# Tuning a minibinder against a Streptomyces DUF721 domain-containing protein

Target sequence: MGGVMGRWPQIVGDDLANHCVPLRYDEDPAARVLTVSCDSTAWATQLRLLAPQLVARLNADLGQGTVRMIKVVGPGARSAGSGRCGRPAARGPATPTAEALLSPGR

Starting binder sequence: SNASLERSPFWELFSEAMRELVERRKRENPGLSKREILERIVEEYKGMHELLGRMARRFMEKYLAEQQ

Predicted starting complex, target first:
Amino acid sequence: MGGVMGRWPQIVGDDLANHCVPLRYDEDPAARVLTVSCDSTAWATQLRLLAPQLVARLNADLGQGTVRMIKVVGPGARSAGSGRCGRPAARGPATPTAEALLSPGR
Amino acid sequence: SNASLERSPFWELFSEAMRELVERRKRENPGLSKREILERIVEEYKGMHELLGRMARRFMEKYLAEQQ
């Protein structure tokens, strides 16, 4: 977590860093998933769109093969404040709009 | 004009993603001009977030200027 977390604003810029923060990084070689929390559905949607470019940028800065995938979590999860142990995953619809915005032709 | 937006690493990420989005939308809508596609994108982005709307408009301005 130190490498991505410590370089996040430098890599992505202050504008994105002010609205999206990395929560965790799964180091498992088969996963290598960076989970990012966004403070609005707009920023979550935008982050999903630029995810391939962001993965390439992170790997260029941190080393090839460091991040395989970015998982984006919208404002509902950030508002909850705790999504780790002891909490059921199946909470109600906190951020239903991101998928609709990303759907082509919708 | 927001010249400081273009100095950000975010602008680089945003611009590359926007180029891909424009190309995808053009393939999906071959009868629309790239200007019309960009105007639709800017309108969608303005509805989402003020900063992202400004960035989308700035991208459109630069993209269309490159055609000259």

The site is mostly helical. It combines the target's hydrophobic Val12, Leu16, Trp43, Leu49, Leu50 and Leu54 with its polar Asp15, Gln46, Gln53 and Arg57. The binder meets it with helices 2, 3 and 4 and a loop.

All structures and outcomes here come from computational prediction, and real binding may differ. Each step makes replacements in the reference, the best binder so far.

## Step 1: p.Pro9Lys and p.Ala17Asn

Do these helix 2 replacements make a better binder?

Result: No, a far worse one is predicted. The binder's Pro9 rests against the target's Val12 and Gly13, and its Ala17 against the target's Leu49 and Leu50. The variant cannot be placed reliably. Polar side chains may suit these nonpolar contacts poorly, but either replacement could be responsible.

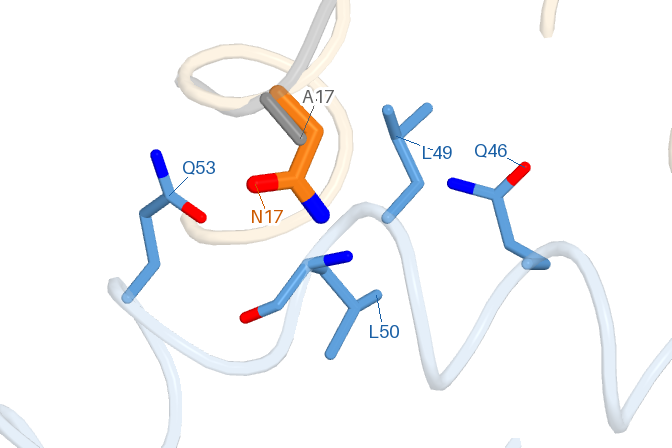
Position 17 in p.Ala17Asn near target Leu49 and Leu50, with the old side chain gray, the new one orange and target residues blue. Dashes in these pictures mark polar contacts in a single prediction; the text follows the consensus of the predictions, so the two can differ.

## Step 2: p.Leu52Tyr

True or false: with p.Leu52Tyr in helix 4, the binder would outperform the reference.

Result: False, it is predicted to underperform badly. Leu52 nestles against the target's Ala42, Trp43 and Gln46, whereas the tyrosine variant finds no dependable binding position. A rigid, hydroxyl-bearing ring probably fits this space poorly.

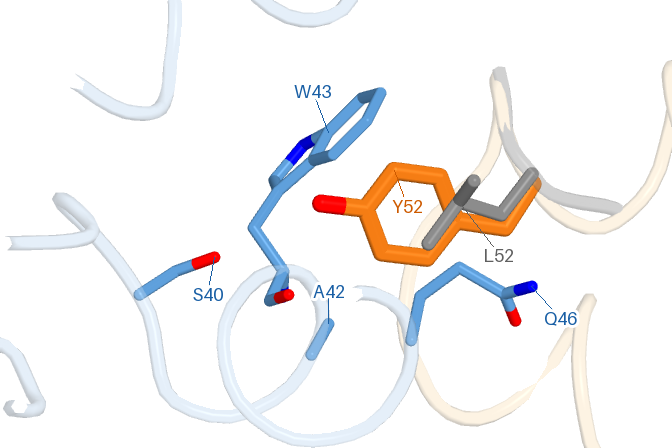
The p.Leu52Tyr replacement beside target Ala42, Trp43 and Gln46.

## Step 3: p.Glu20Ala and p.Tyr45His

Claim: with these replacements in helices 2 and 3, the variant and the reference bind about equally. True or false?

Result: False; the variant is predicted to bind better and becomes the reference. Glu20 hydrogen-bonds to the target's Gln53, which Ala20 only grazes. His45 keeps tyrosine's hydrogen bond to the target's Gln46 but loses the packing against it. The binder's Met18 also gains contact with the target's Leu49. The smaller side chains may let the helices settle differently, though neither can be credited alone.

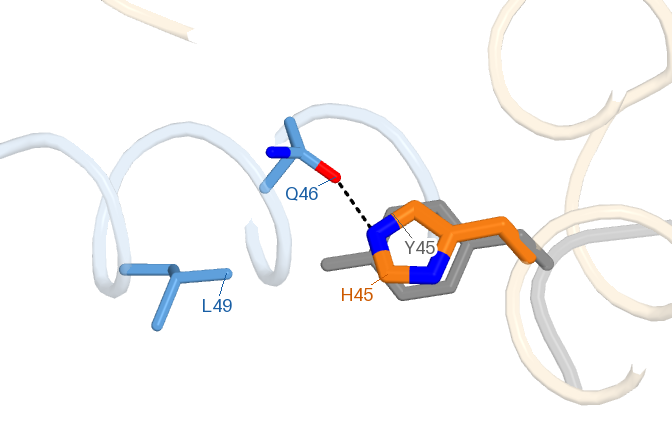
The p.Tyr45His replacement beside target Gln46 and Leu49.

## Step 4: p.Leu5Met

Is p.Leu5Met, in helix 1, predicted to strengthen or weaken binding?

Result: It is predicted to strengthen it, and Met5 joins Ala20 and His45 in the reference. Leu5 just brushes the target's Asp15, and the more flexible methionine makes no lasting target contact. The contacts do not explain the gain.

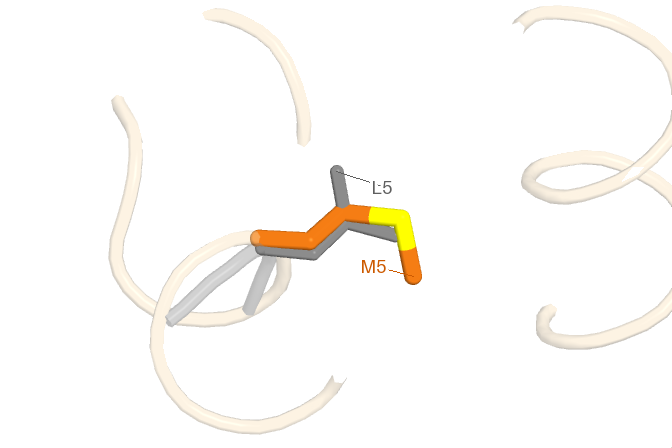
A close-up of p.Leu5Met, with no target residue near enough to draw.

## Step 5: p.Leu51Thr

Does p.Leu51Thr, in helix 4, make a better binder?

Result: No, the model expects a worse one. Leu51 lies against the target's Asp15 and Trp43, but the shorter, polar threonine holds neither. The binder's His49 also loses its hydrogen bond and packing with Trp43. A longer nonpolar side chain seems needed to cover this tryptophan.

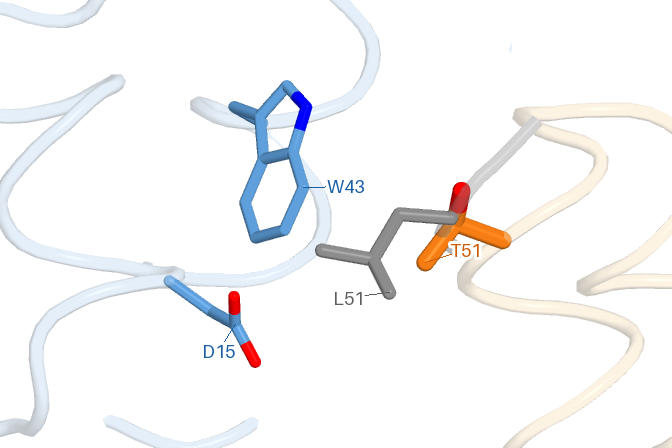
The p.Leu51Thr replacement with target Asp15 and Trp43.

## Step 6: p.Leu52Arg

True or false: the p.Leu52Arg variant would outperform the reference.

Result: False, its predicted binding is far weaker. The reference's Leu52 presses against the target's Trp43 and Gln46; with arginine, the complex becomes uncertain. Burying a charge is costly, and the tyrosine and arginine results together suggest a space suited to a compact hydrophobic residue.

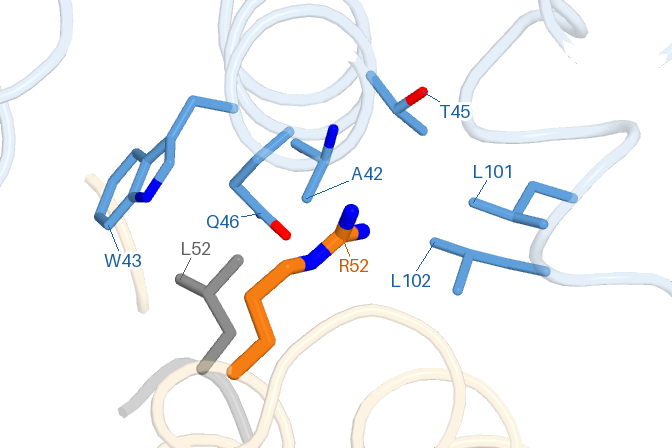
The p.Leu52Arg replacement near target Ala42, Trp43 and Gln46.

## Step 7: p.Phe10Val and p.Phe14Leu

Claim: with these helix 2 replacements, the variant binds about as well as the reference. True or false?

Result: False; it binds far worse in the prediction. Phe10 contacts the target's Asp15, Leu16, Trp43 and Leu50 and forms a backbone hydrogen bond with Val12, while Phe14 meets the target's Gln46. The variant docks differently, with Val10 against the target's Tyr25 and Leu14 against its Pro22, Leu23 and Arg24. Shrinking both aromatic residues may leave the original site underfilled.

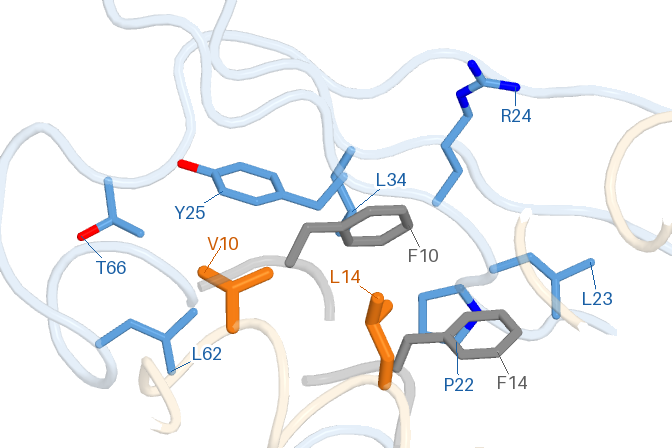
The p.Phe10Val and p.Phe14Leu replacements with target Pro22, Leu23, Arg24 and Tyr25.

## Step 8: p.Leu13Arg

Is p.Leu13Arg, in helix 2, predicted to strengthen or weaken binding?

Result: It is predicted to weaken it greatly. Leu13 sits among the target's Val12, Gln53, Leu54 and Arg57, and the variant has no well-defined placement. Arginine would bring positive charge to a largely hydrophobic patch beside another arginine, a likely mismatch.

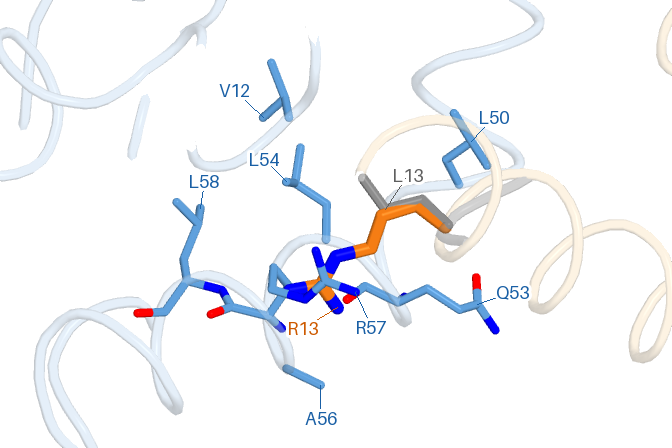
The p.Leu13Arg replacement among target Val12, Gln53, Leu54 and Arg57.

## Step 9: p.Ala17Ile

Does p.Ala17Ile, in helix 2, make a better binder?

Result: No, a much worse one is expected. Ala17 touches the target's Leu50, and with isoleucine the model cannot settle on an arrangement. Both side chains are nonpolar, so bulk or branching is the likelier problem.

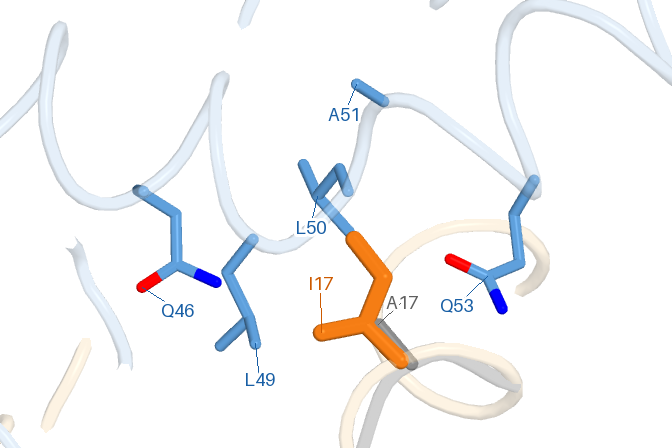
The p.Ala17Ile replacement near target Leu49, Leu50 and Gln53.

## Step 10: p.Lys34Asp and p.Arg58His

True or false: with these replacements in helices 3 and 4, the variant would outperform the reference.

Result: False, the two are predicted roughly to tie, and the reference stays. Neither position makes sustained target contact before or after, which probably explains why the shift in charge is tolerated.

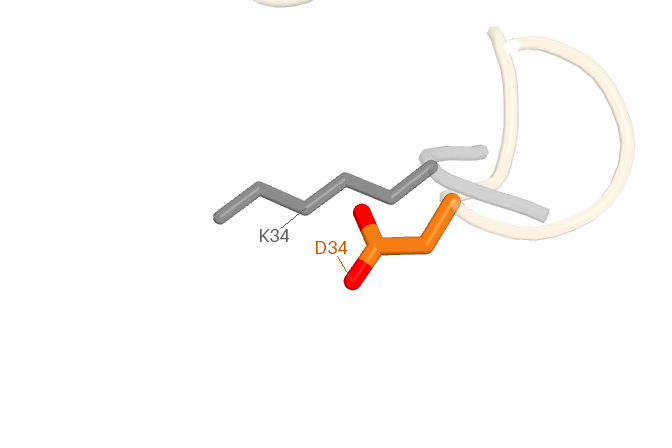
A close-up of p.Lys34Asp, with no target residue in drawing range.

## Step 11: p.Ala17Leu

Claim: the p.Ala17Leu variant and the reference bind about equally. True or false?

Result: False; computed binding is far worse. Alanine's contact with the target's Leu50 gives way to an unresolved binding mode. Leucine favors helices more than isoleucine does, yet also fares badly. Lack of room would account for both, and would fit the earlier asparagine variant too.

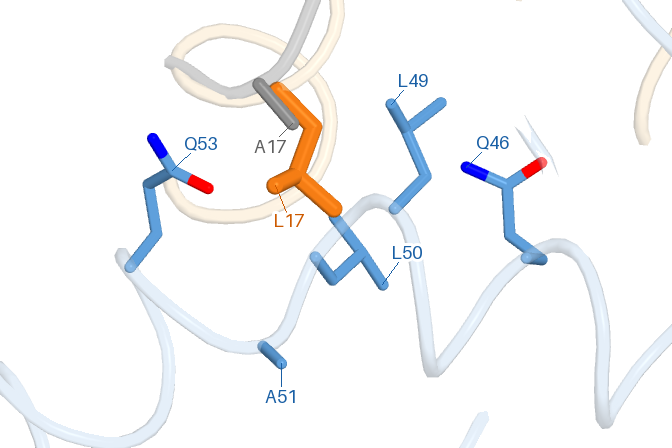
The p.Ala17Leu replacement near target Leu49, Leu50 and Gln53.

## Step 12: p.Glu44Arg and p.Leu51Met

Is this pair, in helices 3 and 4, predicted to strengthen or weaken binding?

Result: Neither; predicted binding stays about the same, and the reference is kept. Glu44 leans on the target's Pro104, whereas Arg44 only skims Ser103 through Arg106. Met51 loses the target's Asp15 but still covers Trp43, as threonine does not. The binder's Ala17 and His49 gain contact with the target's Gln53 and Ala42, respectively. Keeping Trp43 covered may be what matters at position 51.

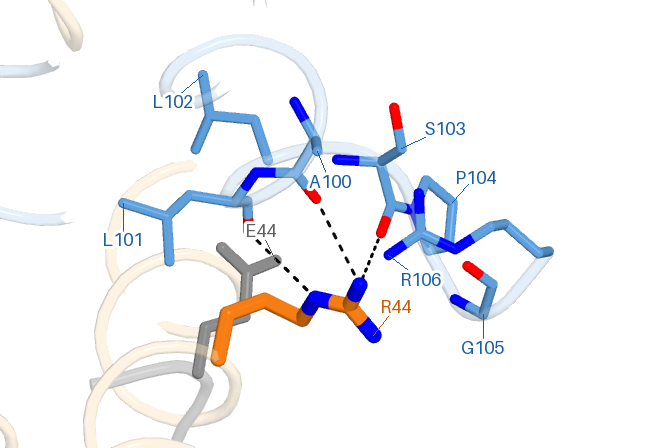
The p.Glu44Arg replacement alongside target Ser103, Pro104, Gly105 and Arg106.

## Step 13: p.Phe10Leu and p.Arg40Glu

Do these replacements, in helices 2 and 3, make a better binder?

Result: No, it is predicted to be much the same, so neither is kept. Leu10 retains the backbone bond to the target's Val12 and contact with Trp43, while losing Asp15, Leu16 and Leu50. Position 40 stays off the interface. The binder's Ala17 gains the target's Gln53, and its His49 loses the hydrogen bond to Trp43. In this pairing, an aromatic ring at position 10 appears dispensable.

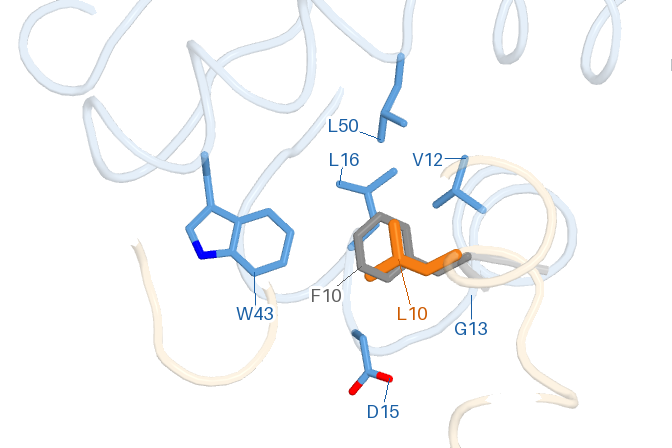
The p.Phe10Leu replacement with target Val12, Leu16, Trp43 and Leu50.

## Step 14: p.Phe10Met and p.His45Tyr

True or false: with these replacements in helices 2 and 3, the variant would outperform the reference.

Result: False, it is expected to fall far short. Met10 keeps the target's Val12, Leu16 and Trp43 but loses Asp15 and Leu50. Tyr45 still hydrogen-bonds to the target's Gln46, and lies against it where His45 lies against Leu102. The binder's Met18 loses the target's Leu49, undoing a gain from step 3. That casts suspicion on tyrosine, although methionine's share cannot be separated.

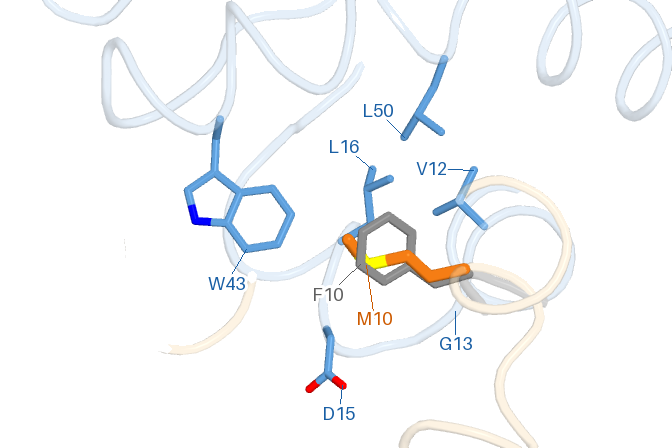
The p.Phe10Met replacement with target Val12, Leu16, Trp43 and Leu50.

## Step 15: p.Arg24Leu and p.His49Arg

Claim: with these replacements in helix 2 and the loop, the variant and the reference bind about equally. True or false?

Result: False; the variant is predicted to bind much worse. Arg24 forms a salt bridge with the target's Glu99, and His49 touches and hydrogen-bonds to the target's Trp43. No trustworthy complex emerges for the variant. Leucine cannot form the salt bridge, and arginine may fit poorly beside Trp43; either could matter.

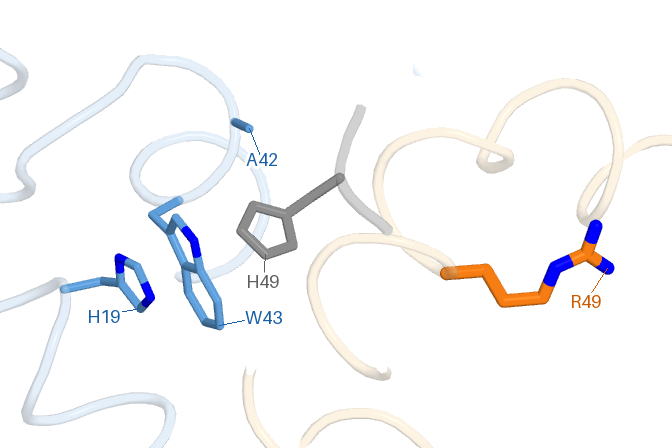
The p.His49Arg replacement near target His19, Ala42 and Trp43.

## Step 16: p.Glu12Asn and p.His49Phe

Is this pair, in helix 2 and the loop, predicted to strengthen or weaken binding?

Result: It is predicted to weaken it sharply, and the variant's placement is uncertain. Asparagine lacks the charge for Glu12's salt bridge to the target's Arg57, and phenylalanine's ring cannot make His49's hydrogen bond to Trp43. Step 13 tolerates losing that bond, so its loss alone is an unlikely explanation.

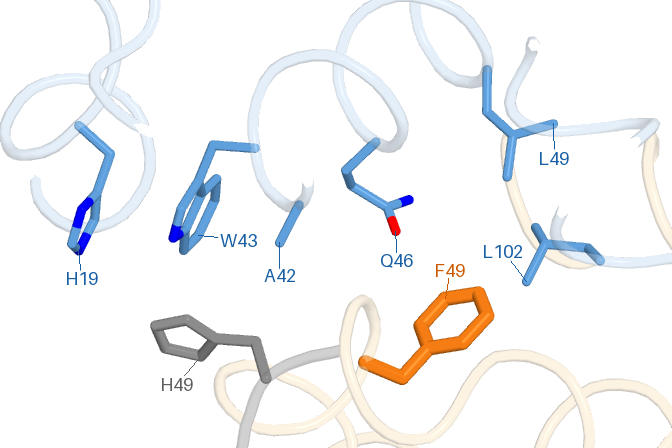
The p.His49Phe replacement near target His19, Ala42 and Trp43.

## The final design and what the target wants

The best design carries p.Leu5Met, p.Glu20Ala and p.Tyr45His. It is predicted to bind far better than the starting binder, with a confidently modelled interface.

Final binder sequence: SNASMERSPFWELFSEAMRALVERRKRENPGLSKREILERIVEEHKGMHELLGRMARRFMEKYLAEQQ

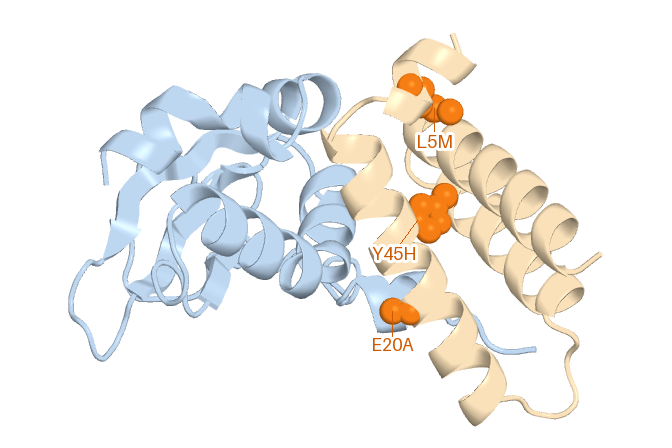
The whole final complex, with the target pale blue, the binder pale orange and side chains that differ from the start as orange spheres.

The predictions favor well-fitted hydrophobic side chains at the center. The binder's Leu13 suits the target's Val12 and Leu54, while its Phe10, Leu51 and Leu52 surround the target's Trp43. Leucine at 10 and methionine at 51 are each tolerated in paired replacements. Position 17 favors tiny alanine against the target's Leu50.

Around this center, the predictions favor the binder's His45 at the target's Gln46, together with Ala20, and Met5 for reasons the contacts leave open. The binder's Pro9, Phe14 and His49, and its salt bridges from Glu12 and Arg24 to the target's Arg57 and Glu99, seem worth keeping, though none is tested alone.

The predictions argue against bulk at binder position 17, arginine at 13 or 52, tyrosine at 52 and threonine at 51.